# Side-chain requirements of a nanobody interface with a MarR family regulator

The site on this MarR family transcriptional regulator from Pseudomonadota poses a mixed chemical problem. Its helices and loops set hydrophobic side chains among charged and polar groups, so a binder must cover the former without leaving the latter short of partners.

Target sequence: MNTPCICTDLRRASRKLTEAYDAALESFDINIAQYFLLRTIADHQPVSLTQLGALVDLDRSTIGRNVKVLESRELAHIDIDAGDQRERVVSLTADGRALLRRATPAWDRCQVSVVEKIGAGKIRALRAVLAELGEAIN

Starting nanobody (VHH) sequence: EVQLVESGGGLVQPGRSLTLSCAASGFTFYFASFGWYRQAPGKQRELVAAIGNGRTNYADSVKGRFTISRDNAKNSIYLQMNSLRPEDTALYYCAAIEFGVGFETYWGQGTQVTVSS

Structure prediction before any mutation:
């Protein structure tokens, strides 16, 4: 039996969606991963890098690199807790908050466009299948 | 509509244990990450424990005493609190980030934990 590789199919679809969201955010010089990270920081700040990684389900080294990119662009700030100096916490700068406010309508339009092209019913079914797959495989 | 309903709080003596529960509905549980926060009167809200789909994190003040867990089949999140101290007294909130619904953070109403003699 010659069944197509499910993993490859999902990776191709994910790449295509990522391209669409990145294009929608291009004029703000951020990608979808950076947008998601800015939103998460905004909602949970001040938050440690380790806590942020748990919230977005990424390993500590990956989240550290991603936040460092935001800090180098002055969109986020990493402070050292004065009481413990071993704990690094993240918050948005004023520029980071302003960028997030400007970018959110563009993200939302892209989200609406994707739902309209596929159909809300199919999107709901897709989410259910993706959740079932994630739970079954671990 | 999104709902997070905490339960399990109460009055306990120092050194005892409590388990907090948070029942979630109105979103796809699998795609969400969760946190337990606490706020004592006059203090800033503190993230106590966080859980994604395989990663957990704890504030230093509770590490080794508290354990966060999730049960995807029951759409529930738990906080096992052992060796409770008076400084753990606070209102405890469940919070969720649902990644497919506008990146909003959802909050429960909170459950009170009071640790005193």
């Amino acid at each position: 039996m010659n069944t197509p590789c499910i993993c490859t199919d999902l990776r191709r679809a994910s790449r295509k969606l990522t391209e669409a969201y990145d294009a929608a955010l291009e004029s703000f010089d951020i990608n979808i991963a950076q947008y998601f990270l800015l939103r998460t920081i905004a909602d949970h700040q001040p938050v440690s890098l380790t806590q942020l990684g748990a919230l977005v389900d990424l390993d500590r080294s990956t989240i550290g690199r991603n936040v460092k990119v935001l800090e180098s662009r002055e969109l986020a700030h990493i402070d050292i807790d004065a009481g413990d100096q071993r704990e690094r916490v993240v918050s948005l700068t004023a520029d980071g908050r302003a960028l997030l406010r400007r970018a959110t309508p563009a993200w939302d339009r892209c989200q609406v466009s994707v739902v309209e092209k596929i159909g809300a019913g199919k999107i709901r079914a897709l989410r259910a299948v993706l959740a079932e797959l994630g739970e079954a495989i671990n | 509509e999104v709902q997070l309903v905490e339960s399990g709080g109460g009055l306990v003596q120092p050194g005892r244990s409590l388990t907090l529960s948070c029942a979630a509905s109105g979103f796809t549980f699998y795609f969400a990450s969760f946190g337990w926060y606490r706020q004592a009167p006059g203090k800033q809200r503190e993230l106590v424990a966080a859980i994604g789909n395989g990663r957990t994190n704890y504030a230093d003040s509770v590490k080794g005493r508290f354990t966060i867990s999730r049960d995807n089949a029951k759409n529930s999140i738990y906080l096992q609190m052992n060796s409770l101290r008076p400084e753990d007294t606070a209102l405890y909130y469940c919070a969720a980030i649902e990644f497919g619904v506008g990146f909003e953070t959802y909050w429960g109403q909170g459950t009170q934990v009071t640790v005193s003699s």

All structures and binding outcomes here are computed rather than measured. Numbering is sequential along each chain, with no antibody scheme applied. Each step edits the current lead and is compared with it.

## 1. N57A

In CDR2, the binder's Asn57 rests against target Thr50 and Gln51. Predicted affinity for the N57A variant rises sharply, and it becomes the current lead. Ala57 keeps the same partners, while framework Tyr37 gains packing against target His44. These small changes do not explain so large a gain.

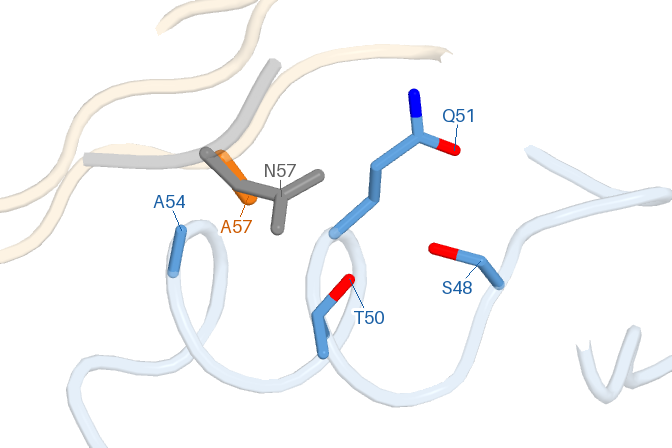
N57A near target Thr50 and Gln51, with the old side chain gray, the new one orange and target residues blue. These views use one predicted model apiece and draw its polar contacts as dashes; some don't hold up in repeat predictions, and the text doesn't count them.

## 2. G100N

Gly100 in CDR3 only grazes target Gln111 and Arg127. Relative to the current lead, G100N is predicted to bind worse and is dropped. Asn100 does pack against Arg127, so the cost may lie in losing glycine's backbone freedom.

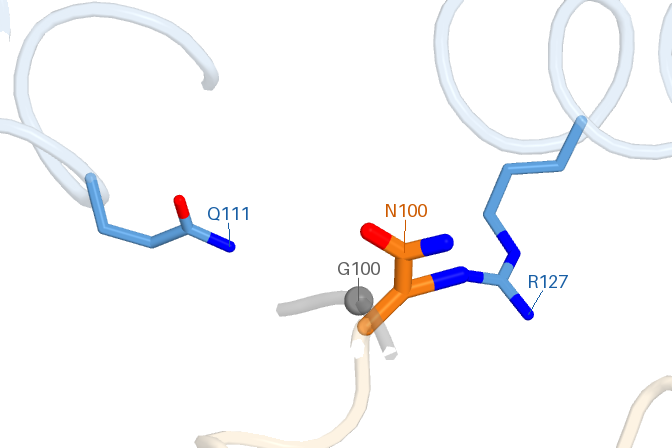
G100N beside target Gln111 and Arg127.

## 3. S33M/I51S/F103L

Ser33 in CDR1 hydrogen-bonds to the backbone of target Leu55, Ile51 in CDR2 brushes target Ala54, and Phe103 in CDR3 lies against target Phe36 and Arg39. In the model, these edits make the nanobody a far poorer binder, and none is kept. Met33 contacts Phe36 and Leu55 but lacks the hydrogen bond, while Leu103 holds Arg39 and leaves Phe36. Either loss could contribute.

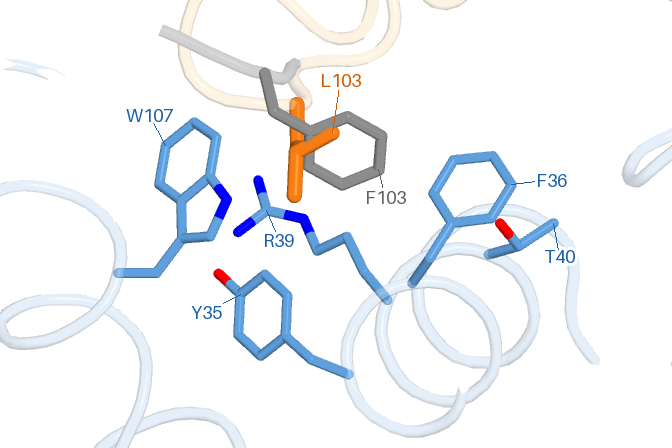
F103L among target Tyr35, Phe36, Arg39 and Trp107.

## 4. G35M/A50Y/Y58R/V101S

Ala50 in CDR2 sits against target Leu55. The binder's Gly35 has no steady partner, and its Tyr58 and Val101 skim target Gln51 and Gln111, respectively. Next to the current lead, this variant is predicted to bind far worse and is discarded. It cannot be placed reliably on the target. Added bulk at position 50 or 35 may crowd the interface, although neither edit is isolated.

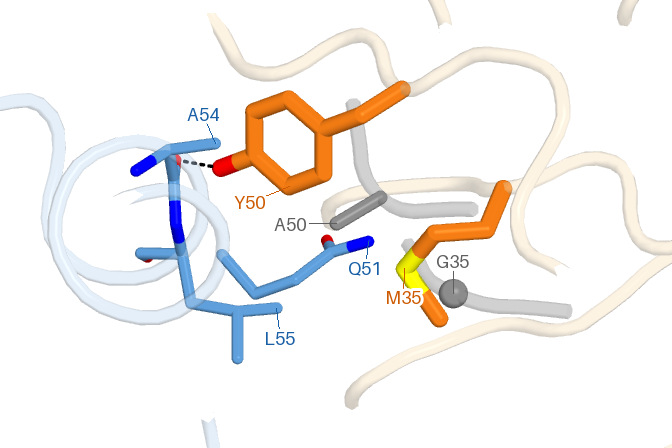
A50Y and G35M with target Gln51, Ala54 and Leu55.

## 5. F31D/N53R/T56S/G100Y

Phe31 in CDR1 packs against a target helix at Arg127, Leu130 and Ala131, whereas binder Asn53, Thr56 and Gly100 make only marginal contact. The combination appears highly detrimental to predicted binding and is dropped. Arg53 forms a salt bridge with target Asp57, but Asp31 and Tyr100 find no steady partner, and binder Glu98 loses its bridge to Arg127. The new ion pair probably cannot offset the lost helix contacts.

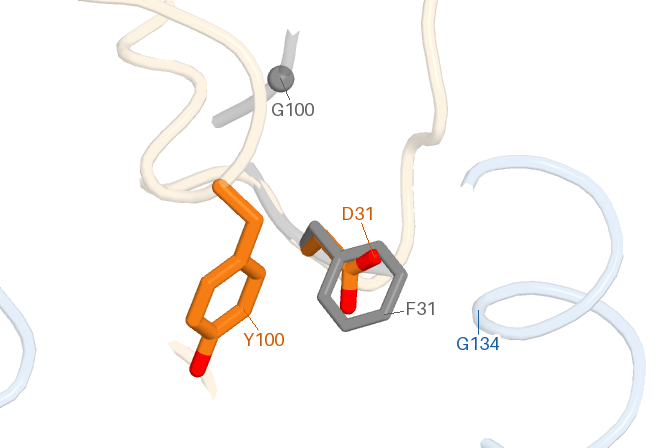
F31D and G100Y with target Gly134, the old binder laid onto the new pose.

## 6. T105S

Thr105 in CDR3 packs against target Asp43 and hydrogen-bonds to it. Given T105S, the model expects essentially unaltered binding, so the current lead stands. Ser105 keeps those contacts and adds a hydrogen bond to target His44. Threonine's methyl group seems dispensable.

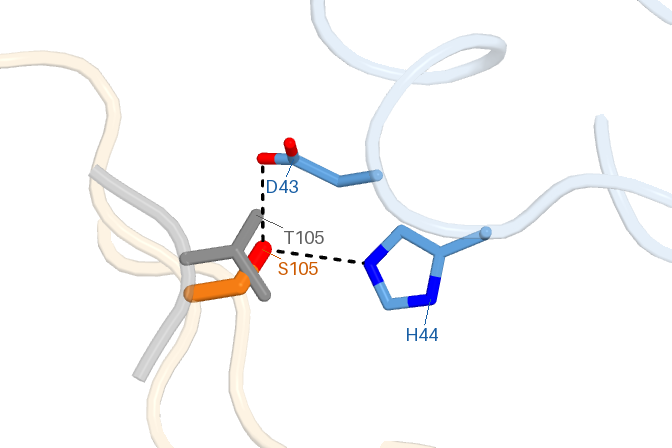
T105S beside target Asp43 and His44.

## 7. F31D

This edit singles out binder Phe31, whose ring covers target Arg127, Leu130 and Ala131. Predicted affinity for the F31D variant falls steeply, and phenylalanine stays. Asp31 scarcely reaches Leu130 and Ala131 and forms no salt bridge with Arg127. Despite that nearby positive charge, the patch appears to call for a large nonpolar group.

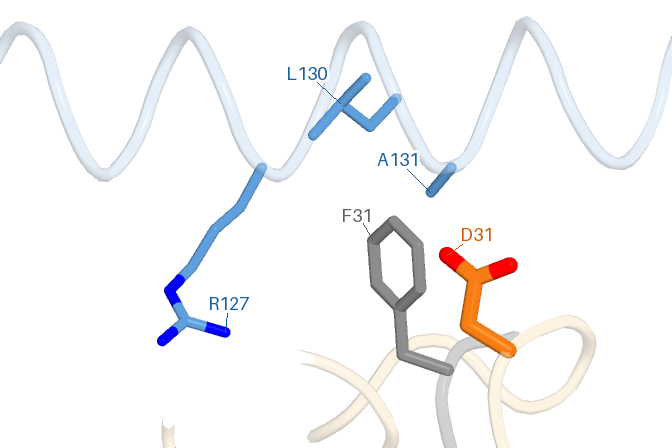
F31D facing target Arg127, Leu130 and Ala131.

## 8. E98D/V101S/T105S

In CDR3, Glu98 forms a salt bridge with target Arg127, Val101 grazes target Gln111, and Thr105 bonds to target Asp43. Relative to the current lead, the variant is predicted to bind better, and all three edits carry forward.

Asp98 gives up the salt bridge, Ser101 lightly touches target Arg39 and Trp107, and Ser105 bonds to target Asp43 and His44. Binder Arg45 and Gly102 gain hydrogen bonds to target Gln45 and Arg39, and the binder's own Trp107 meets His44. Because T105S alone is neutral, the gain probably involves the other edits or the combination.

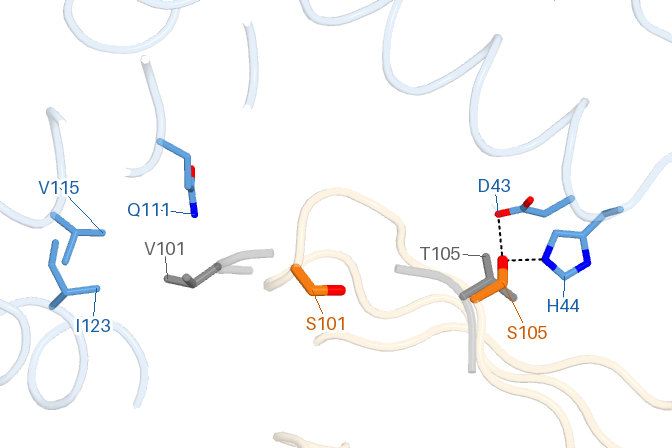
T105S and V101S with target Asp43, His44 and Gln111.

## 9. S33L/F99Y/G100W/S101I

Binder Ser33 bonds to the backbone of target Leu55. In CDR3, Phe99 rests on target Val56, while Gly100 and Ser101 hardly engage the target. These edits yield a far poorer predicted binder and are set aside. Leu33 contacts Leu55 and Val56, Tyr99 meets target Phe36, and Trp100 covers target Ile123 and Arg127. However, the serine's hydrogen bond disappears, as does the backbone bond between binder Gly52 and target Ala54. Extra nonpolar contact seems a poor substitute.

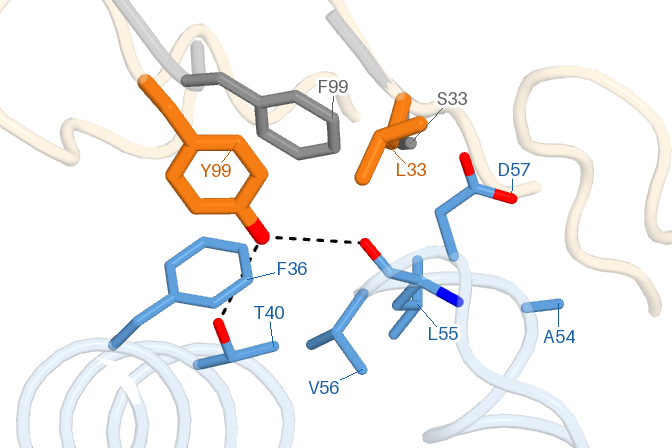
S33L and F99Y with target Phe36, Ala54, Leu55 and Val56.

## 10. Y30T/G54K/S105Y

Tyr30 in CDR1 lies along target Ala131, Gly134 and Glu135. Binder Gly54 brushes target Asp57, and binder Ser105 bonds to target Asp43 and His44. Next to the current lead, the variant binds far worse in the model and is dropped. Thr30 retains only Glu135, and Tyr105 trades the serine's hydrogen bonds for one to target Thr40. Both reduced helix coverage and the displaced hydroxyl are plausible causes.

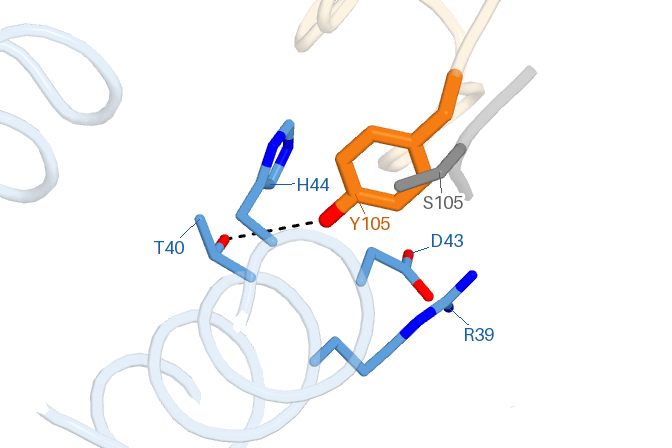
S105Y near target Thr40, Asp43 and His44.

## 11. S33V

Binder Ser33 both touches target Leu55 and bonds to its backbone. S33V appears strongly detrimental to computed binding, so serine remains. Val33 still touches Leu55 but has no hydroxyl to offer, and binder Gly52 again loses its backbone bond to target Ala54. This single edit suggests that a small hydrogen-bond donor here helps seat the neighboring CDR2.

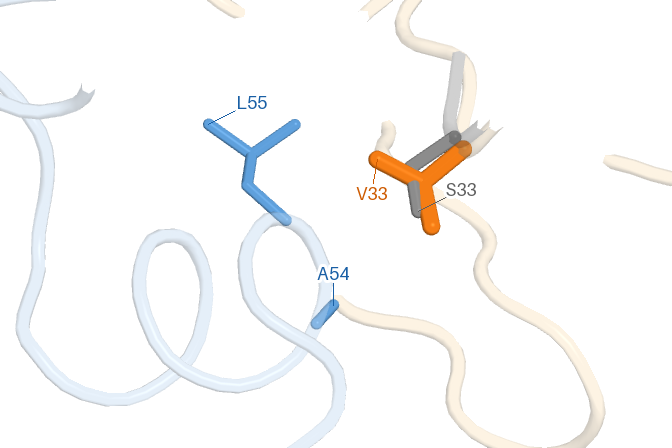
S33V beside target Ala54 and Leu55.

## 12. Y30F/N53G/A57S/E104K

Binder Tyr30 covers target Ala131, Gly134 and Glu135. In CDR2, the Asn53 backbone bonds to target Asp57, and Ala57 meets target Thr50 and Gln51. Glu104 in CDR3 skims target Arg39. Given these edits, the model expects improved binding, and the variant becomes the current lead.

Phe30, Gly53 and Lys104 keep their predecessors' contacts. Ser57 adds a hydrogen bond to the Gln51 backbone, and binder Arg55 gains one to the backbone of target Leu58. These bonds may help, but no single edit can be credited.

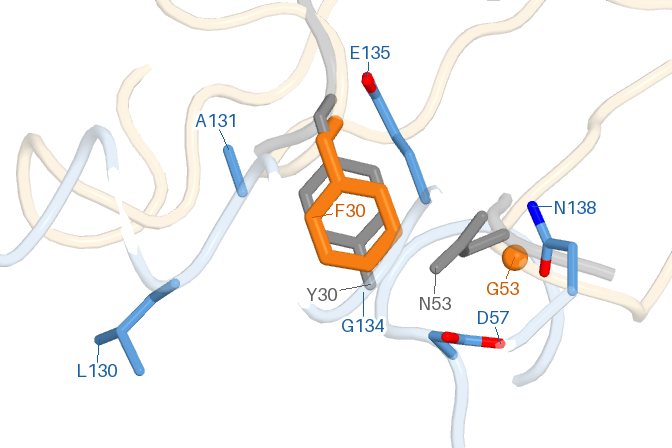
Y30F and N53G with target Asp57, Ala131, Gly134 and Glu135.

## 13. G54R/S57A/F103L/S105T

Binder Gly54 grazes target Asp57, and Phe103 in CDR3 now rests on target Phe36 and Val56. The binder's Ser57 bonds to target Gln51, and its Ser105 to target Asp43 and His44. Predicted affinity for this variant drops sharply, and it is discarded. Arg54 gains no firm contact, Ala57 and Thr105 lose the bonds to Gln51 and His44, and Leu103 settles against target Tyr35, Phe36 and Arg39. F103L, shared with step 3, is a possible but unproven cause.

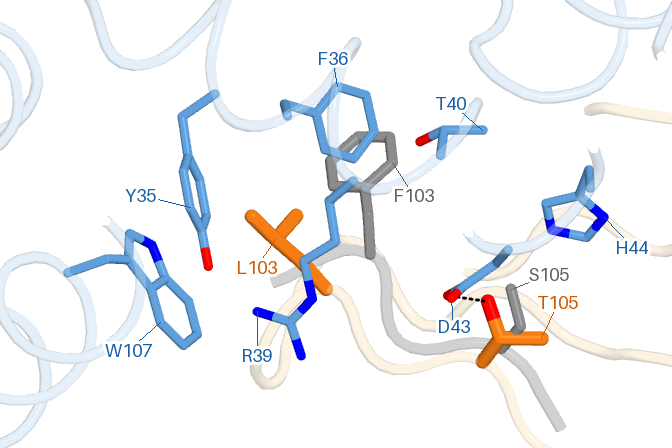
F103L and S105T with target Phe36, Arg39, Asp43 and His44.

## 14. T28N/A50R/A95L/I97V

Thr28 in CDR1 bonds to target Arg127, and Ala50 in CDR2 touches target Leu55. In CDR3, Ala95 brushes target His44, while Ile97 packs against His44 and Leu55. The edits make the nanobody a far poorer binder in the prediction, and none is kept. No reliable binding geometry emerges. As in step 4, a large residue at position 50 may not fit against Leu55, though the other edits could contribute.

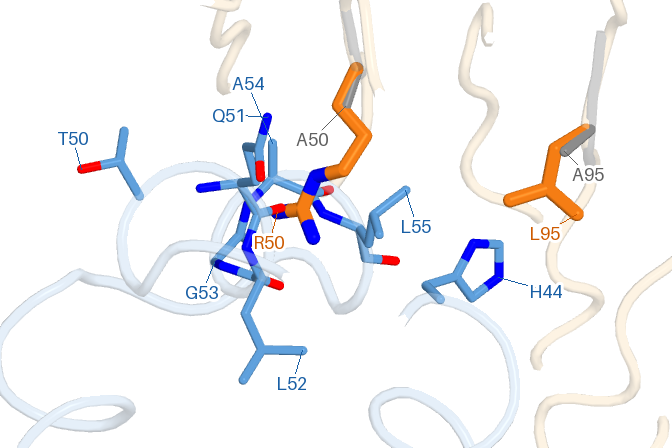
A50R and A95L near target His44 and Leu55, with the variant laid onto the earlier design's pose.

## 15. G53L

Gly53 in CDR2 bonds through its backbone to target Asp57. Next to the current lead, the G53L variant is expected to bind about equally well and is not adopted. Leu53 preserves that bond, although binder Arg55 loses its salt bridge and hydrogen bonds to the same target loop. Position 53 may be tolerant because its contact needs no side chain.

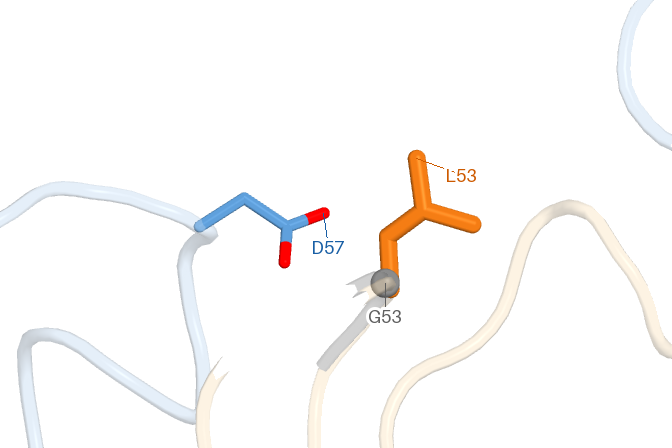
G53L beside target Asp57.

## 16. F31L/R55N/F103S

Binder Phe31 covers target Arg127, Leu130 and Ala131, and binder Phe103 covers target Phe36 and Val56. Arg55 in CDR2 lies along target Ala54 and Asp57 to Asp59, pairing with the charge of Asp57. The edits appear severely detrimental to predicted binding and are dropped. Leu31 has no steady contact, Asn55 keeps only Ala54 and a hydrogen bond to Asp57, and Ser103 retains only Phe36. Since step 15 tolerates loss of the salt bridge, the missing rings seem the likelier cause.

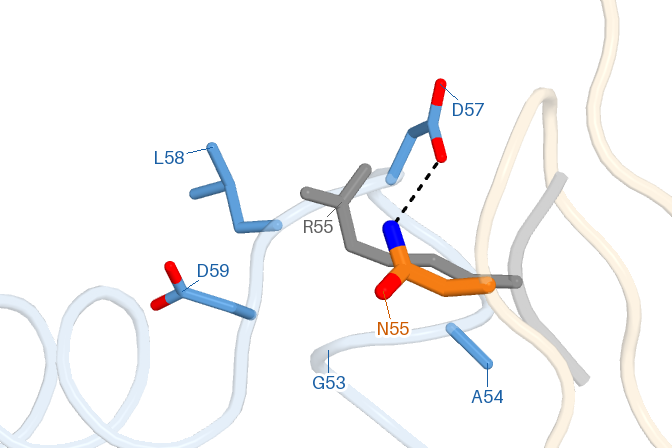
R55N with target Ala54, Asp57, Leu58 and Asp59.

## 17. S57N

Binder Ser57 touches target Thr50 and Gln51 and bonds to the latter's backbone. Given S57N, the model expects roughly unaltered binding, and serine is retained. Asn57 keeps the packing and bonds to Thr50 instead. Removing this same asparagine gives a large predicted gain in step 1, so its effect probably depends on the surrounding sequence.

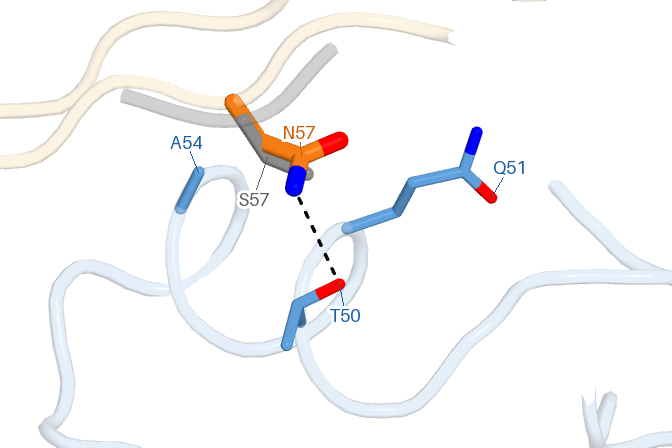
S57N beside target Thr50, Gln51 and Ala54.

## What the predictions favor

The best design is that of step 12, which is predicted to bind far better than the start and has a confidently modelled interface. It differs from the start by Y30F/N53G/N57S/E98D/V101S/E104K/T105S.

Final sequence: EVQLVESGGGLVQPGRSLTLSCAASGFTFFFASFGWYRQAPGKQRELVAAIGGGRTSYADSVKGRFTISRDNAKNSIYLQMNSLRPEDTALYYCAAIDFGSGFKSYWGQGTQVTVSS

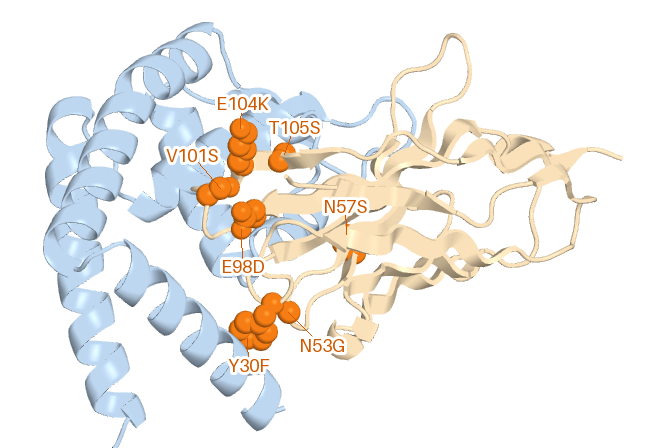
The final complex, with the target pale blue, the binder pale orange and side chains that differ from the start as orange spheres.

The clearest preferences, each supported by a single edit, lie in CDR1. The predictions favor a large hydrophobic ring at binder position 31, against target Arg127, Leu130 and Ala131, and a small hydroxyl at position 33, bonded to the backbone of target Leu55.

Combined edits suggest, less firmly, aromatic residues at binder positions 30 and 103, facing target Ala131 and Phe36 respectively. They also point to a small residue at position 50 beside target Leu55 and a short hydroxyl side chain at 105 beside target Asp43 and His44. Binder positions 53 and 57 accept some variation in the final design.

The predictions disfavor aspartate at binder position 31, nonpolar replacements at 33, the tested substitutions of Gly100 and, tentatively, bulk at 50. Overall, they favor aromatic cover on the target's helices, with small residues that preserve the hydrogen bonds to the backbone of target Ala54 and Leu55.